User: A proline sits in a loop of my target, just after a phenylalanine and a valine, making a small hydrophobic patch. The target is an apolipoprotein D-like protein from a decapod crustacean, and I have a 64-residue minibinder to vary against it.

Target: MTQFWTLLLLASVCVSFGATSCPNLRLMKNFSTDKYMGVWYEIQAQPNIFQSIKSCLASSYKRVKTEIHVLSEGLDSSGASTTTKSILKIVDPQNPAHMVTDFVPGVEPPFDIVDTDYKTFSCAHSCLSIVGIKTEFVFIYSRNRTLRSNSTQHCLSIFESYGIDLSSLVNTPQRNCHSRHDL

Starting binder: DKLQERTDLGAKLFKYIYRKFIKNNAPEENIEEFKRMMRRFIKKYGKINPDAAEVAKEIIKKLD

This is the structural model for those sequences.
């Protein structure tokens, strides 16, 4: 009897060692893409060498048929105005909080809405495993260029509850920005 | 152009993966998967963005 239970425990441990995937976060229930449209400002994110916009990052979300078109604008590292475009796709209409974005051709990172009130804040997450390498980002967005600390803390508490390493998280500068979204 | 920009990002991704994870002590299975990923990129986008494809080719050569 004792040896039988020992073997079952070892089998469970071996199955656990086979898991090399991203964490399974519970996403926003009953997420409405229509309510999410419009402008979001990045408040906090981890440094991302693939993001050319370094300050004043504002993203405008627009539904176009089955896609969500995202126009991002802000300032690059030299302070010059820059724009980028991306497309979000809903993979499963029953789970619209899980989206994928275009990136490198053949690589479509997820963009997952963990929680939002649509009107002030958004907690977002992206995790992708490529060639045995896990790359994970969290994002805190606001409808304004600022966000009150209790909303920021709410997103941080959720990410910490999943054991996500936030030590590299930084504030995205949102001062002295001149964009058409401010008018 | 959007496809040009996305394939430029591809070259940057390959450099990042190589330098941070592959160069010094990656499992052979991960190295082979990485080579396959870059070969598909070269085949599909090499005419559209020859400079990005050259980055991928140079990395494959280092891994051979």
């Amino acid at each position: 009897m004792t040896q039988f239970w020992t073997l079952l425990l070892l089998a469970s441990v071996c199955v656990s060692f086979g898991a090399t995937s991203c964490p399974n976060l519970r996403l926003m229930k009953n997420f409405s893409t229509d309510k999410y449209m419009g402008v979001w400002y990045e408040i906090q994110a981890q440094p991302n060498i693939f993001q050319s916009i370094k300050s004043c990052l504002a993203s405008s979300y627009k539904r176009v048929k089955t896609e969500i078109h995202v126009l991002s604008e802000g300032l690059d590292s030299s302070g010059a105005s820059t724009t980028t475009k991306s497309i979000l796709k809903i993979v499963d209409p029953q789970n619209p909080a899980h989206m994928v974005t275009d990136f490198v051709p053949g690589v479509e990172p997820p963009f997952d809405i963990v929680d939002t009130d649509y009107k002030t804040f958004s907690c977002a997450h992206s995790c992708l495993s490529i060639v045995g390498i896990k790359t994970e980002f969290v994002f805190i967005y606001s409808r304004n260029r600022t966000l009150r600390s209790n909303s920021t803390q709410h997103c941080l508490s959720i990410f910490e509850s999943y054991g996500i390493d936030l030590s590299s998280l930084v504030n995205t500068p949102q001062r002295n920005c001149h964009s058409r979204h401010d008018l | 152009d959007k496809l040009q920009e996305r394939t430029d990002l591809g070259a940057k991704l390959f450099k990042y993966i190589y330098r941070k994870f592959i160069k010094n002590n990656a499992p052979e299975e991960n190295i082979e998967e990485f080579k396959r990923m870059m070969r598909r990129f070269i085949k599909k986008y090499g005419k559209i963005n020859p400079d990005a494809a050259e980055v991928a080719k140079e990395i494959i050569k280092k891994l051979d």

How do the two meet?

Advisor: All structures and outcomes here are predictions, not experimental results. That proline is the target's P105, and it lies against the binder's R6 and T7 in helix 1 and Y45 in helix 2. Helix 1 also covers the target's I49, F50, F103, V104 and I133, while helix 2 meets its I130 and V131. Each trial is compared with the baseline, the best design so far.

User: Would you expect G10I to help this binder engage the target?

Advisor: No, it is predicted to hinder engagement. G10, in helix 1, only grazes the target's V104, and with isoleucine there the binder cannot be placed reliably. Glycine has no side chain, so it may allow a close approach that a branched residue blocks. G10 stays.

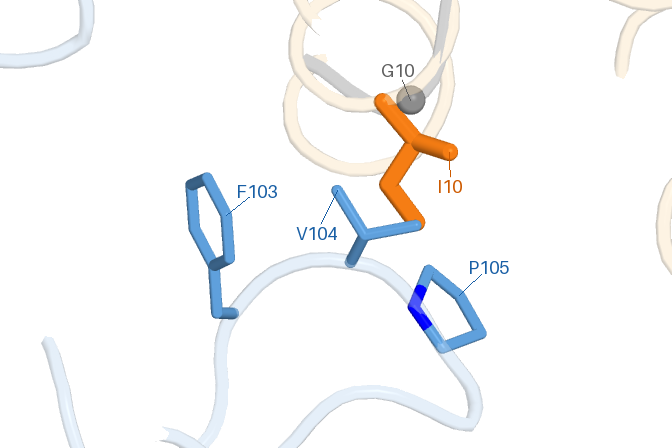
G10I laid onto the earlier design's pose near target F103, V104 and P105, with the old residue gray, the new one orange and the target's residues blue. Only one of the repeated predictions is pictured each time, with dashes for its possible hydrogen bonds; some don't hold up in repeat predictions, and the text doesn't count them.

User: Does L3A disrupt the binder's association with the target?

Advisor: No, predicted association is about the same. L3, early in helix 1, just brushes the target's P105, and alanine makes no lasting contact. The leucine seems to contribute little, and the baseline is unchanged.

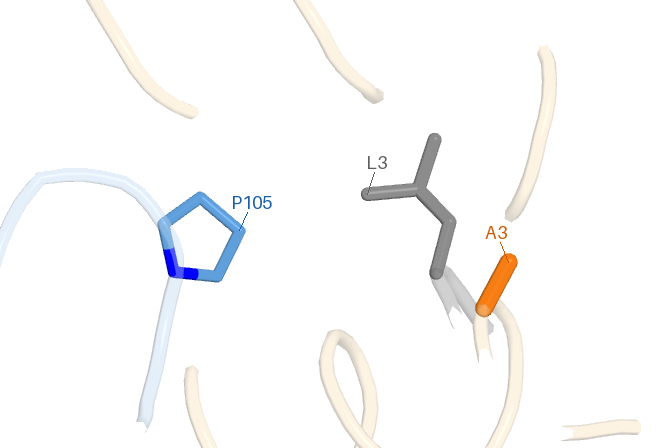
L3A beside the target's P105.

User: Would E33I be a gain or a loss for binding?

Advisor: A predicted loss. E33, in helix 2, rests against the target's V131, whereas the isoleucine variant has no dependable pose. A hydrophobic swap beside a valine sounds reasonable, and the contacts do not explain the result. E33 is kept.

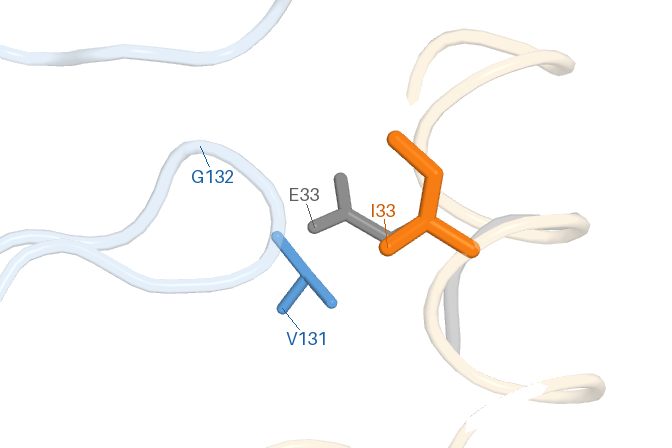
E33I with the target's V131 and G132.

User: Should L13F help the binder engage?

Advisor: No, modelled engagement seems unaffected. Either side chain reaches from helix 1 to the target's F50, F103 and V104. This hydrophobic patch apparently has room for a ring without rewarding it, so the baseline keeps L13.

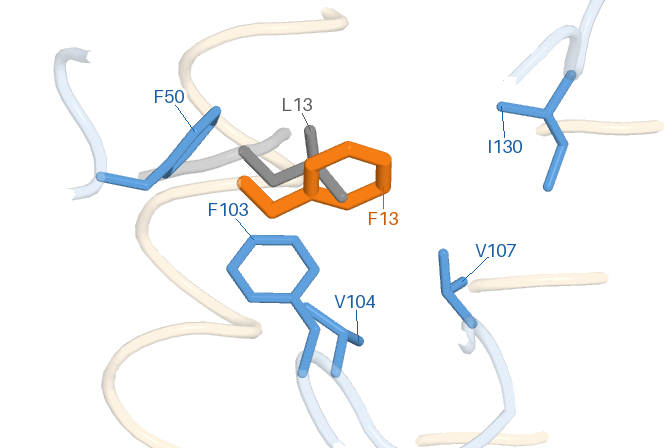
L13F among the target's F50, F103, V104, V107 and I130.

User: Does I17L disrupt association?

Advisor: No, association is predicted to improve greatly. In helix 1, I17 only skims the target's V131 and I133, while leucine packs against both and against I130. Its neighbours gain contacts too: the binder's L13 with target I130, K20 with I133, and F21 with V131. Leucine branches one carbon farther from the backbone than isoleucine, which probably puts its bulk where this hydrophobic stretch can meet it. I17L enters the baseline.

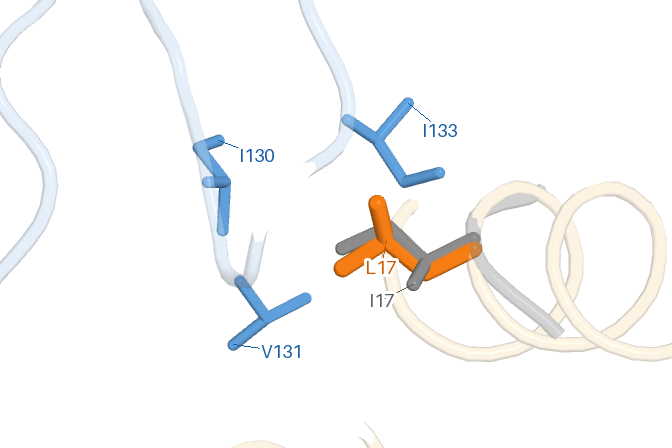
I17L, with the old binder laid onto the new pose, beside target I130, V131 and I133.

User: Is R6N a gain or a loss on that baseline?

Advisor: Neither, by the predictions. Both residues lie against the target's F103 and P105, and asparagine forms hydrogen bonds from helix 1 to target D102 and the F103 backbone. Such bonds may do little more than replace those made with water. R6 remains.

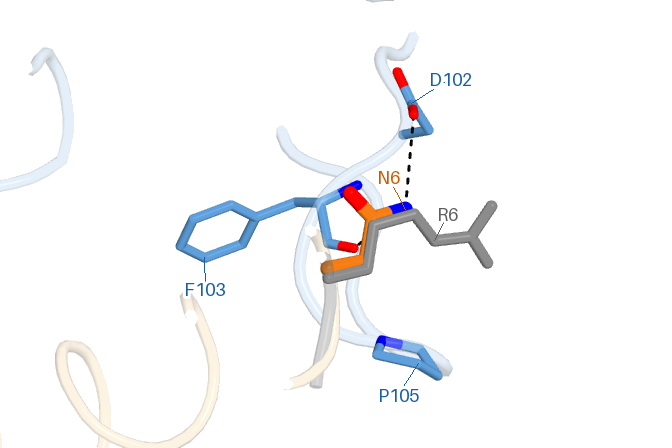
R6N with the target's D102, F103 and P105.

User: Would you expect F34R to help engagement?

Advisor: No, it is expected to hinder engagement severely. F34, in helix 2, sits against the target's V131, and no trustworthy placement emerges with arginine. A charge is probably costly in this nonpolar setting, and losing the ring might also disturb the binder's own packing. F34 stays.

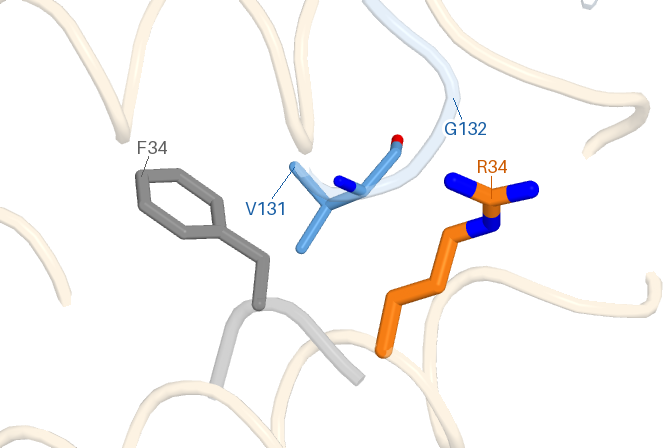
F34R laid onto the earlier design's pose near target V131 and G132.

User: Does R19K interfere with association?

Advisor: No, computed association is essentially unchanged. Neither residue at this helix 1 position keeps a contact with the target, and the swap preserves the positive charge. The baseline retains R19.

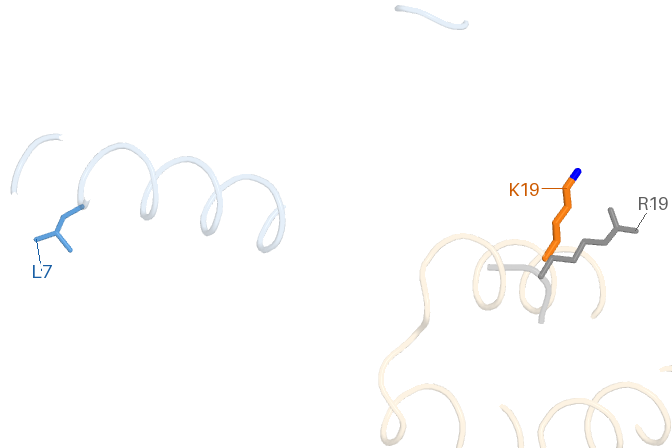
R19K, drawn with the target's L7.

User: Would Y45P be a gain or a loss for binding?

Advisor: A large predicted loss. Y45, in helix 2, lies against the target's P105, which the new proline hardly reaches. The binder shifts: its R6 and T7 also leave P105, and its L13 trades target V104 for F103 and V107. Aromatic rings pack well against proline, so losing the tyrosine may unseat this end of the interface. A proline could also distort the helix. The swap is dropped.

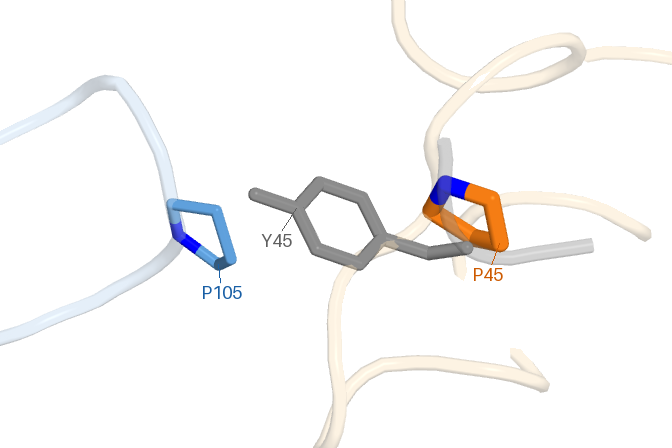
Y45P next to the target's P105.

User: And should Y45L help the binder engage?

Advisor: No, predicted engagement is again far worse. Where tyrosine meets the target's P105, leucine leaves the binder with no convincing pose. Leucine is hydrophobic and comfortable in helices, so helix distortion is unlikely to explain both trials. They suggest a need for tyrosine's reach or flat ring, and Y45 stays.

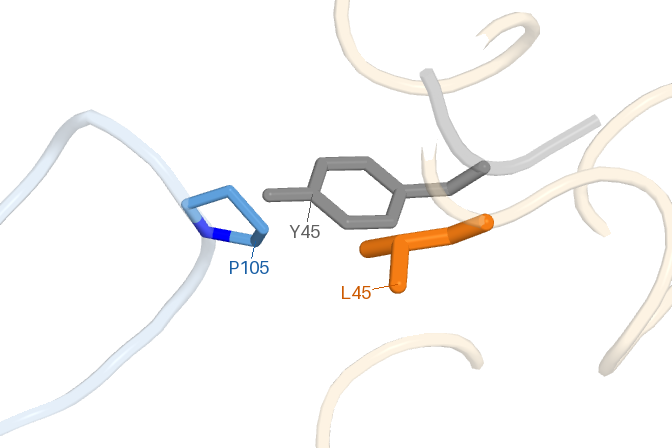
Y45L next to the target's P105.

User: Does N30F disrupt the binder's association?

Advisor: No, it is predicted to promote association. N30, in helix 2, contacts only the target's V131. Phenylalanine keeps that contact and extends to target F17, G18 and G132. Glycines leave the backbone accessible, so a broad ring can plausibly lie close to them while meeting the nonpolar side chains nearby. N30F joins I17L in the baseline.

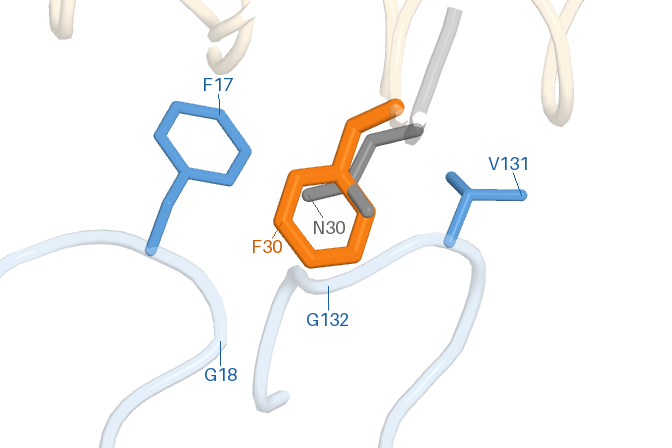
N30F with the target's F17, G18, V131 and G132.

User: Is N24K a gain or a loss?

Advisor: A loss in modelled binding. N24, late in helix 1, rests on the target's F17. Lysine gives that up for a glancing touch on target I133, which seems a poor exchange. N24 is kept.

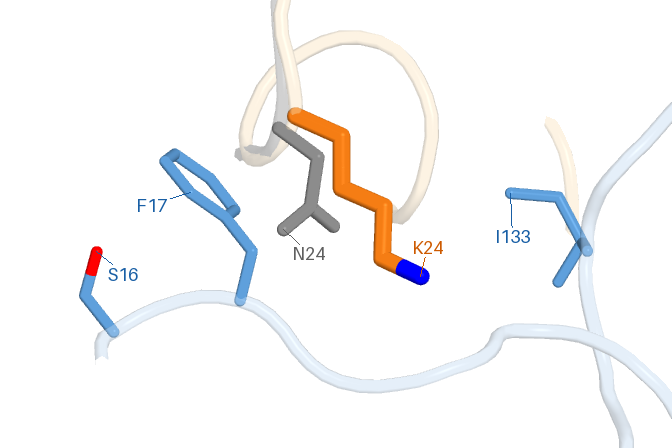
N24K near the target's S16, F17 and I133.

User: Would you expect L17V to help engagement?

Advisor: No, the prediction is weaker engagement. The binder's L17 fits against target I130, V131 and I133, while valine scarcely reaches the latter two. The binder's Y16 also loses its hydrogen bond to target T135, and R6 moves its hydrogen bond from the backbone of target K85 to that of F103. Valine branches close to the backbone, like the starting isoleucine, supporting the idea that shape and reach matter here. L17 stays.

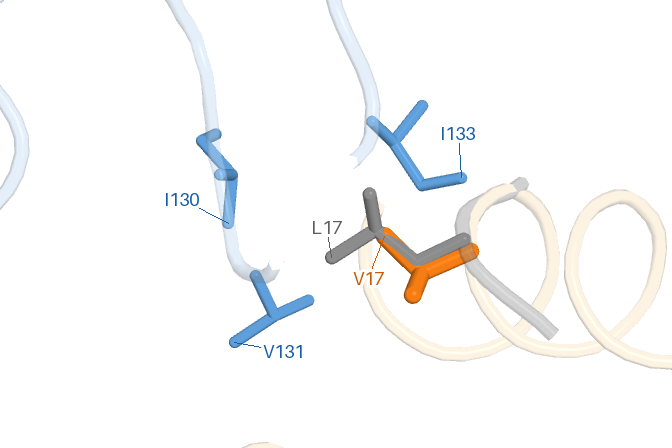
L17V beside the target's I130, V131 and I133.

User: Does F30I disrupt association?

Advisor: Yes, predicted association falls sharply. Isoleucine holds on to the target's V131 but loses its F17, G18 and G132, and the binder's L17 and F34 both lose V131. Being hydrophobic is apparently not enough at this position: the ring seems to span the patch and help seat its neighbours. F30 remains.

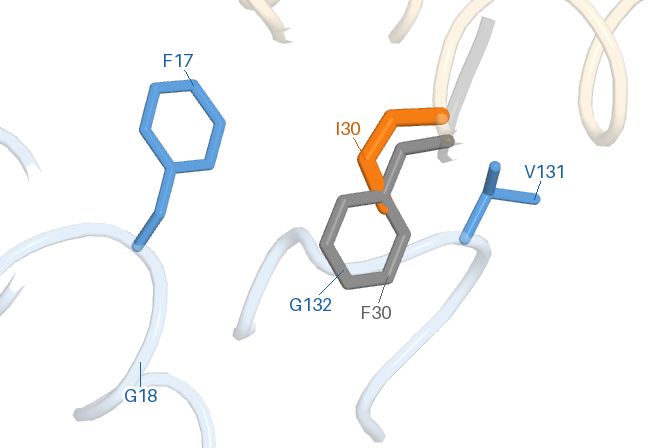
F30I with the target's F17, G18, V131 and G132.

User: Would N24R be a gain or a loss for binding?

Advisor: A computed loss. Arginine packs against the target's I133 more fully than lysine does, but it too abandons target F17. The common cause could be that lost contact or the added positive charge, and these trials cannot separate them. The baseline keeps N24.

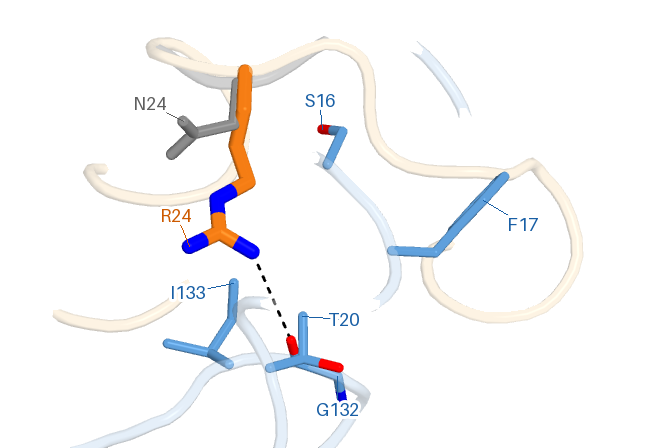
N24R near the target's S16, F17, T20, G132 and I133.

User: Should F21L help this binder engage the target?

Advisor: Yes, it is predicted to help. From helix 1, leucine meets the same target residues as phenylalanine: F17, V131 and I133. Farther away, the binder's R6 gains a hydrogen bond to the target's F103 backbone, losing one to the K85 backbone and a salt bridge with D102. The contacts do not clearly explain the improvement, though a smaller side chain may fit this cluster more easily. F21L is carried forward.

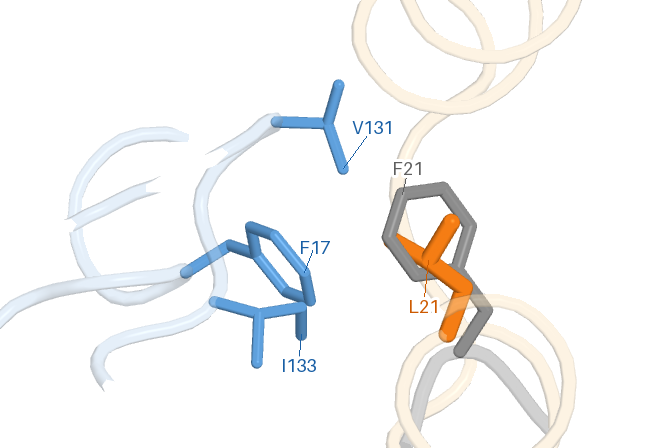
F21L among the target's F17, V131 and I133.

User: Which design comes out best overall?

Advisor: The I17L/F21L/N30F variant, whose predicted binding is far better than the starting binder's and whose interface is modelled with confidence.

Final binder: DKLQERTDLGAKLFKYLYRKLIKNNAPEEFIEEFKRMMRRFIKKYGKINPDAAEVAKEIIKKLD

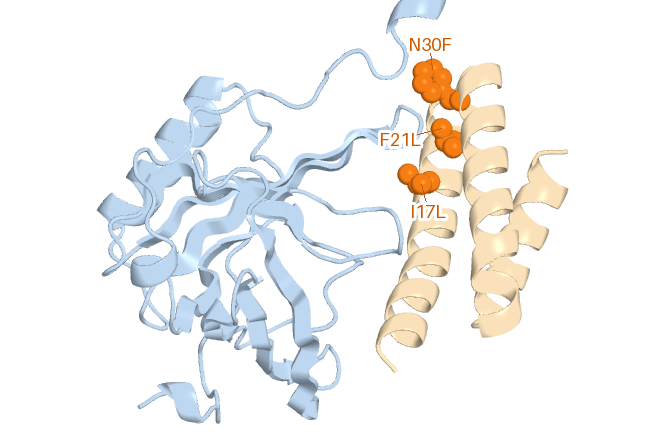
The whole final complex, with the target pale blue, the binder pale orange and the side chains that differ from the start as orange spheres.

User: So what does this target want from a binder?

Advisor: The predictions favor well-shaped hydrophobic side chains over two regions. Against the target's F17 and its stretch from I130 to I133, they favor leucine at binder positions 17 and 21 and phenylalanine at 30 and 34, with N24 and E33 retained alongside. Around the target's F50, F103, V104 and P105, they favor tyrosine at binder position 45, glycine at 10, and either leucine or phenylalanine at 13. Binder positions 3, 6 and 19 tolerate the swaps tried.

In the binder, the predictions argue against isoleucine at 10, 30 or 33, isoleucine or valine at 17, long positive side chains at 24, arginine at 34, and proline or leucine at 45. They favor choosing each nonpolar side chain for its reach and shape over simply making the surface more hydrophobic.